# Nanobody changes against a Paenibacillus carrier domain-containing protein

Target, a carrier domain-containing protein from Paenibacillus: MDRNVFYSILKSELAQLGVNDTDLINEQDNLIEHGVDSLALTVLISKIEAITARELPIEQFELSDFYTLKTIYEKVVLPQLNAQI

Starting nanobody and initial reference, numbered sequentially: EVQLVESGGGLVQAGGSLRLSCVASGITLFSDPGAWYRQPPGNERDWVATIYDGKLYYADSVKGRFTVSRDNAKNTLYLQMNSLEPEDTATYYCWDTDRKIWGQGTLVTVSS

In silico complex, binder last:
Amino acid sequence: MDRNVFYSILKSELAQLGVNDTDLINEQDNLIEHGVDSLALTVLISKIEAITARELPIEQFELSDFYTLKTIYEKVVLPQLNAQI
Amino acid sequence: EVQLVESGGGLVQAGGSLRLSCVASGITLFSDPGAWYRQPPGNERDWVATIYDGKLYYADSVKGRFTVSRDNAKNTLYLQMNSLEPEDTATYYCWDTDRKIWGQGTLVTVSS
């Protein structure tokens, strides 16, 4: 899944979660500053699994890996898409 | 409960076309987003296409050749595949994003 496709879909999910002005979020913007609290982050993890159809090894991630669209794609999503069986 | 059933796969020559269908039964419509994935022989499942909130998204390898669509009245997700190449050979799965369920898959084989 391409980076810009993932961003577009994830922004739509954030908007459905009640995050405002998601079309104004740049890839390096801190999502917490845009209204993503810890409860929203938990739901976001489930949505990322749904979008990518991959189970995330959550124990391997730091909270900071979820602060921006860029860190989510590069540190959370991309390794799962490139994983070998 | 909810089941997804893919159909329309088969053997086709390169340059040919196929239309895949995925029918959802049980509780209501495909969730938003609905998606197609494919698993080439001996490889991981790869994302192919997603329909979400009326928007269409495609993997670069299928852009311009494949079209995803939905018929809510028939509770069916479609994948129109044109200009098929041998690299498109895979088992094709539909994916219900919110319920996180797969269909059983339909095999597409593209011969050169």

Every structure and outcome here is a computed prediction, not a laboratory measurement.

## D98N

Does D98N weaken or strengthen predicted binding? Neither; it is about steady. In CDR3, D98 forms a salt bridge with target K47, which neutral asparagine only grazes. The bridge appears dispensable here, but the reference stays.

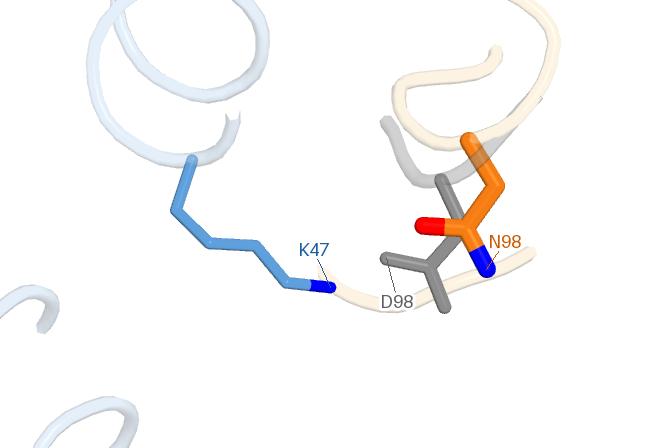
D98N beside target K47, with the old side chain gray, the new one orange and target residues blue. Dashes in these pictures mark polar contacts in a single prediction; the description keeps to bonds found in a majority of the models.

## W95Y

Does predicted binding rise after W95Y? No, it falls. CDR3's W95 hydrogen-bonds to the target's A50 backbone and rests against target A53. The mutant has no reliable pose and is dropped; tyrosine may be unable to reproduce the indole's combination of broad surface and well-placed donor.

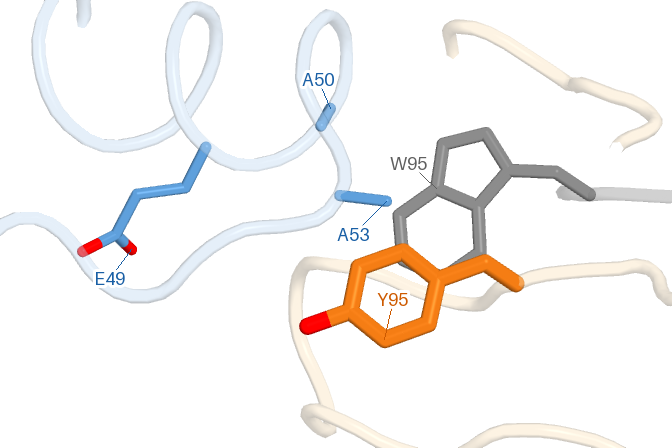
W95Y with target E49, A50 and A53.

## P33Y + Y57I

What happens with P33Y + Y57I? Predicted binding gets much weaker. Originally, CDR1's P33 just brushes target E13, while CDR2's Y57 covers target V5, S8 and I9. The mutant cannot be placed confidently, and either change could be responsible. Neither is kept.

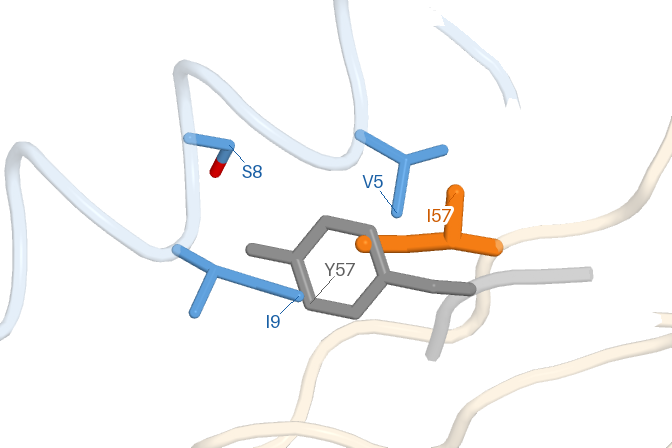
Y57I with target V5, S8 and I9.

## T97I

Is the T97I mutant predicted to hold on as well as before? Yes, and even better, so it becomes the reference. Both side chains at this CDR3 position contact target A50, but nonpolar isoleucine probably suits its methyl group better. Elsewhere, binder Y37 shifts its backbone hydrogen bond from target I51 to T52, and binder D53 gains one to target S12.

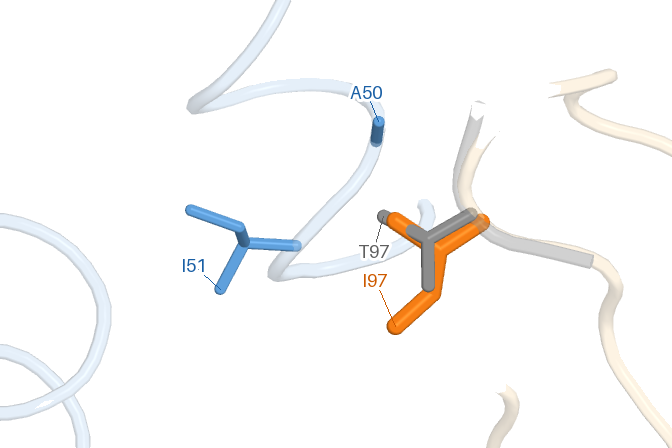
T97I with target A50 and I51.

## P33N + K100R

How would P33N + K100R change predicted engagement? It strengthens, and both changes enter the reference. Binder position 33 has no lasting contact either way. In CDR3, arginine keeps lysine's packing and salt bridge at target E49 and its contact with A50, but gives up hydrogen bonding to S46. Binder Y52 gains contact with target I51. Neither change can be credited alone.

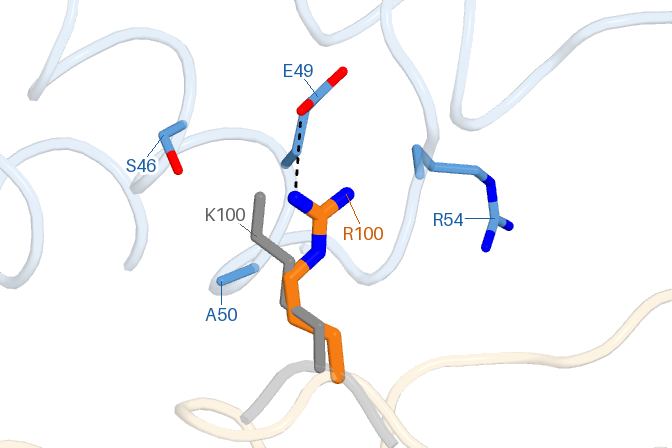
K100R with target S46, E49, A50 and R54.

## Y57F + R100Y

Does Y57F + R100Y weaken or strengthen predicted binding? It weakens it, so the reference stands. F57 still covers target V5, S8 and I9. Y100 hydrogen-bonds to the target's S46 backbone but cannot form arginine's salt bridge with target E49. The lost charge is a plausible cause, though the missing hydroxyl at binder position 57 may contribute.

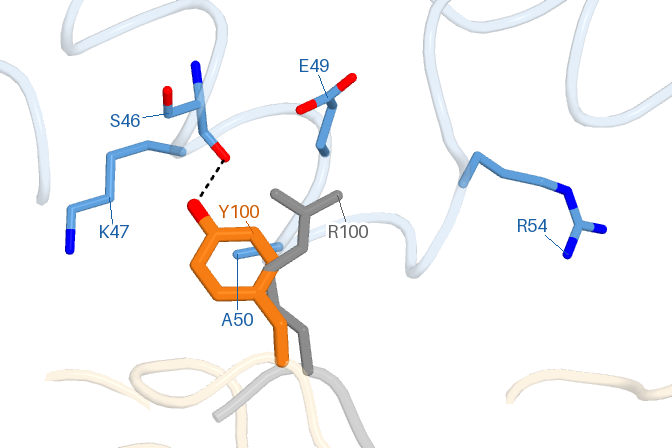
R100Y with target S46, K47, E49, A50 and R54.

## Y52E

Does predicted binding rise after Y52E? No, it falls. CDR2's Y52 lies against target I9 and I51 and hydrogen-bonds to E13. Glutamate gains a salt bridge with target K47, but loses the nonpolar packing and brings negative charge near target E13. That appears a poor trade, and tyrosine stays.

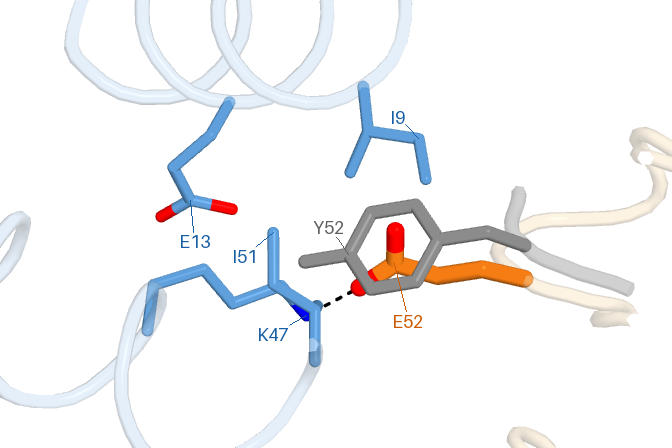
Y52E with target I9, E13, K47 and I51.

## T50E + W95H

What happens with T50E + W95H? Predicted binding gets much weaker, and both are discarded. In CDR2, E50 only skims target M1 and I9, as threonine did, plus I51. H95 still meets target A53 but loses the hydrogen bond to the A50 backbone. Both the smaller ring and a charge beside nonpolar residues could be costly.

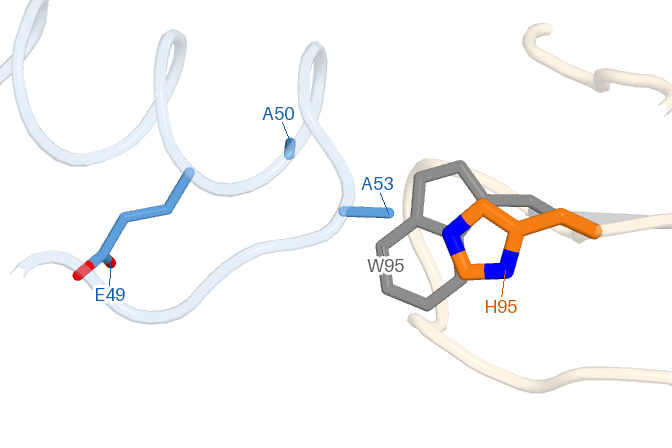
W95H with target E49, A50 and A53.

## Y57L + I97Y

Is Y57L + I97Y predicted to hold on as well as before? No, less well, so the reference stays. L57 keeps target V5 and I9 but loses S8, while Y97 extends from target A50 to I51. Binder K55 gains hydrogen bonds, yet binder Y37 loses its hold on target T52 and A53. The extra bulk may shift the nanobody, though neither change is isolated.

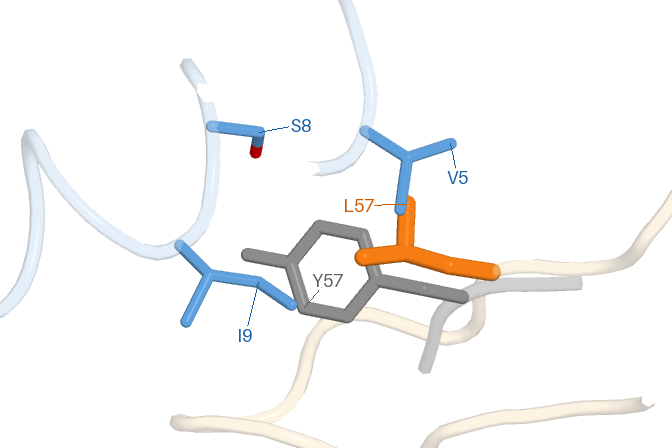
Y57L with target V5, S8 and I9.

## L29I

How would L29I change predicted engagement? It leaves it essentially unchanged. Neither side chain at this CDR1 position makes lasting contact with the target, so a conservative swap probably has little to affect. The reference keeps leucine.

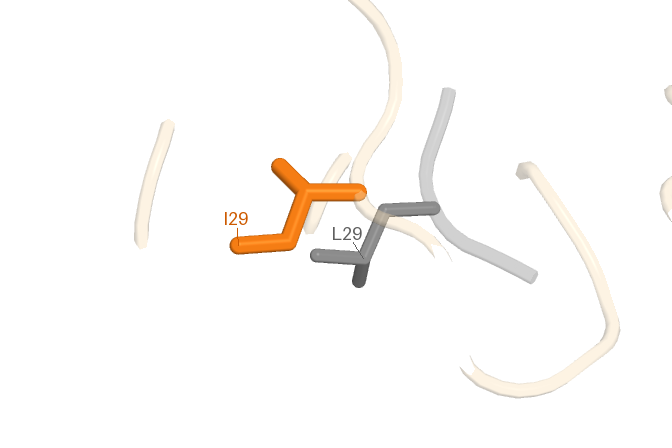
L29I, with no target residue close enough to draw.

## Y57F + W95L

Does Y57F + W95L weaken or strengthen predicted binding? It weakens it greatly, and neither is kept. F57 preserves tyrosine's packing, whereas L95 hardly reaches target A50 and loses target A53. Leucine has no side-chain donor for the backbone hydrogen bond, so removing tryptophan is the likelier cause.

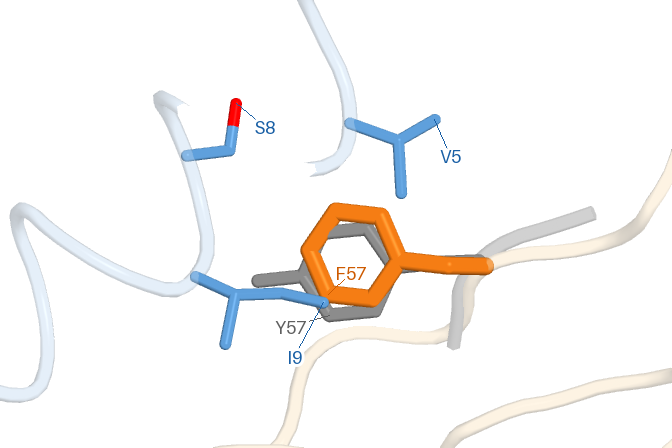
Y57F with target V5, S8 and I9.

## Y52W + R100G

Does predicted binding rise after Y52W + R100G? No, it falls sharply, and the reference stands. Tryptophan lacks the hydroxyl that reaches target E13, and glycine cannot pair with target E49. With no dependable pose, the cause remains uncertain.

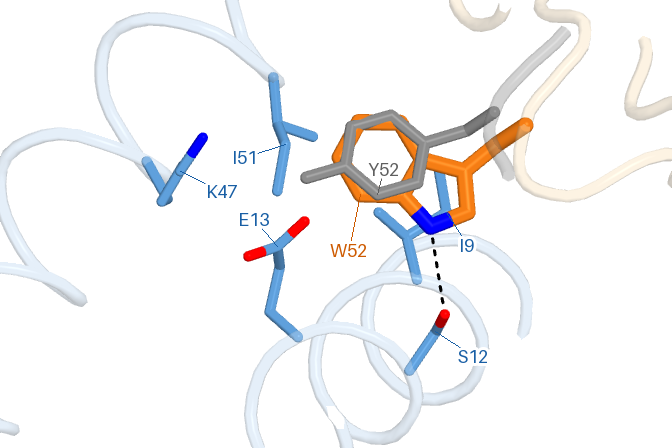
Y52W with target I9, S12, E13, K47 and I51.

## Y52V + Y58R

What happens with Y52V + Y58R? Predicted binding gets weaker, so both are dropped. V52 retains target I9 but reaches neither I51 nor E13. CDR2 position 58 has no stable target contact before or after, which points toward the shortened side chain at 52 without proving it.

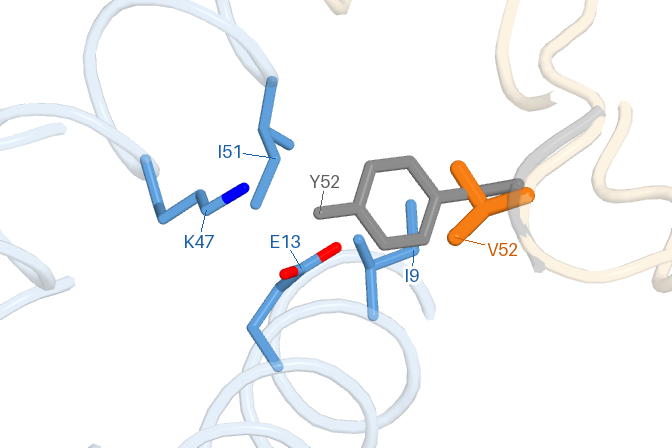
Y52V with target I9, E13, K47 and I51.

## Y52N + W95M

Is Y52N + W95M predicted to hold on as well as before? No, far less well, and the reference stays. No convincing pose emerges. Small, polar asparagine and flexible methionine presumably cannot replace the rings that cover target I9, I51 and A53, though their effects cannot be separated.

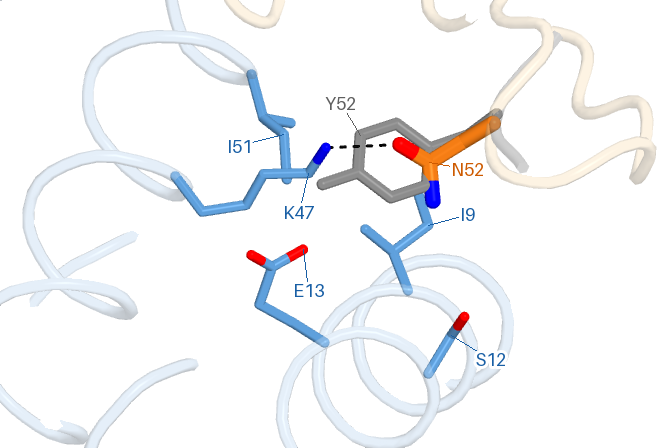
Y52N with target I9, S12, E13, K47 and I51.

## D53Y + L56T

How would D53Y + L56T change predicted engagement? It strengthens, making this mutant the reference. In CDR2, D53's hydrogen bonds to target S12 and Q16 give way to tyrosine packing against Q16. Position 56 makes no persistent contact either way. Binder T50 and Y52 gain packing with target I9 and E13, respectively. Replacing an acid near target E13 with a ring may help, but T56 could also contribute.

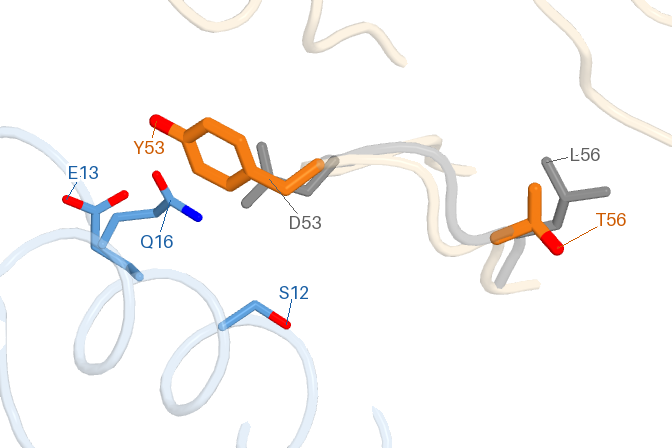
D53Y + L56T with target S12, E13 and Q16.

## Y52A + W95V

Does Y52A + W95V weaken or strengthen predicted binding? It weakens it greatly, so neither is kept. In the reference, Y52 spans target I9, S12, E13 and I51, while W95 holds target A50 and A53. The mutant has no trustworthy pose, consistent with two small side chains leaving those surfaces uncovered.

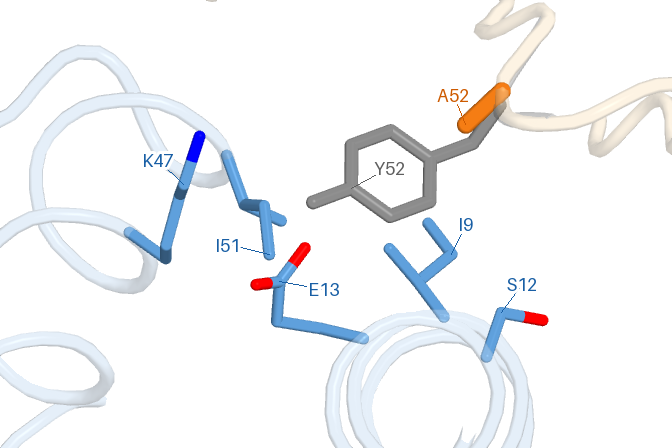
Y52A, laid onto the earlier design's pose, with target I9, S12, E13, K47 and I51.

## I97W + R100S

Does predicted binding rise after I97W + R100S? No, it falls steeply, and the reference stands. W97 adds target I9 and I51 to its A50 contact, but binder T50 and Y52 lose their respective packing there, suggesting crowding. S100 gives up the salt bridge to target E49, and binder D98 loses its bridge to target K47. Either change may be responsible.

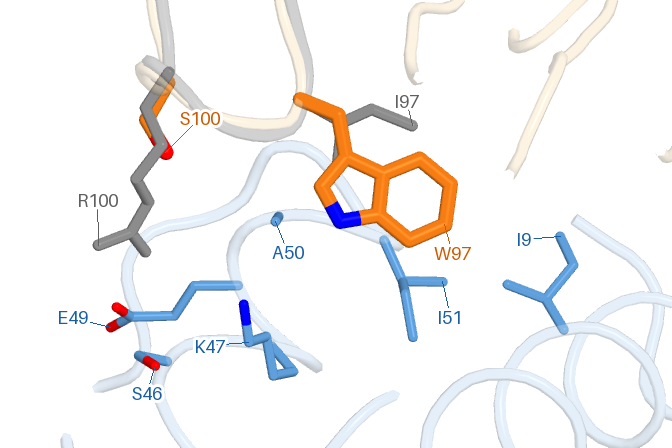
I97W + R100S with target I9, S46, K47, E49, A50 and I51.

## What the target wants

The best design carries P33N + D53Y + L56T + T97I + K100R. It is predicted to bind far better than the start, with a confidently modelled interface.

Its sequence: EVQLVESGGGLVQAGGSLRLSCVASGITLFSDNGAWYRQPPGNERDWVATIYYGKTYYADSVKGRFTVSRDNAKNTLYLQMNSLEPEDTATYYCWDIDRRIWGQGTLVTVSS

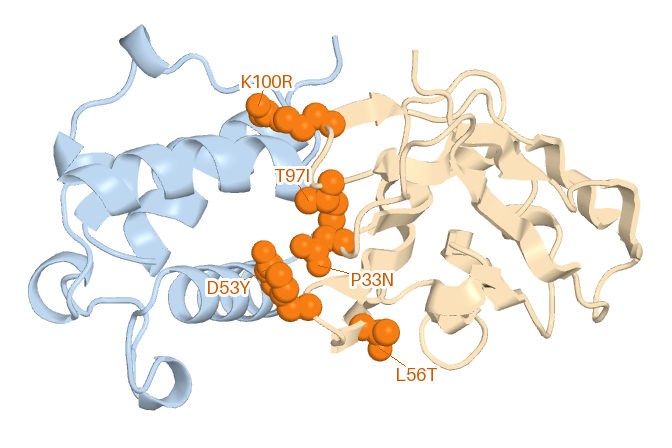
The final complex, with the target pale blue, the binder pale orange and side chains that differ from the start as orange spheres.

The predictions favor two aromatic anchors on the binder: W95, which bonds to the target's A50 backbone and covers A53, and Y52, which joins nonpolar packing on target I9 and I51 with a hydrogen bond to E13. Every mutant replacing either fares worse, including the single changes W95Y and Y52E.

Around them, the predictions favor a moderately sized hydrophobic side chain, isoleucine, at binder position 97 against target A50. Evidence from paired changes also supports a long positive side chain at 100 facing target E49, tyrosine at 53 against target Q16, and tyrosine at 57 over target V5, S8 and I9. Framework residues Y37, W47 and W102 add contacts but are untested.

The predictions argue against shrinking the anchors or placing an acid at binder position 52 and, less certainly, against large rings at 97 or losing the charge at 100. Extra contacts alone are a poor guide, since several mutants gain salt bridges or hydrogen bonds and are still predicted to bind less well.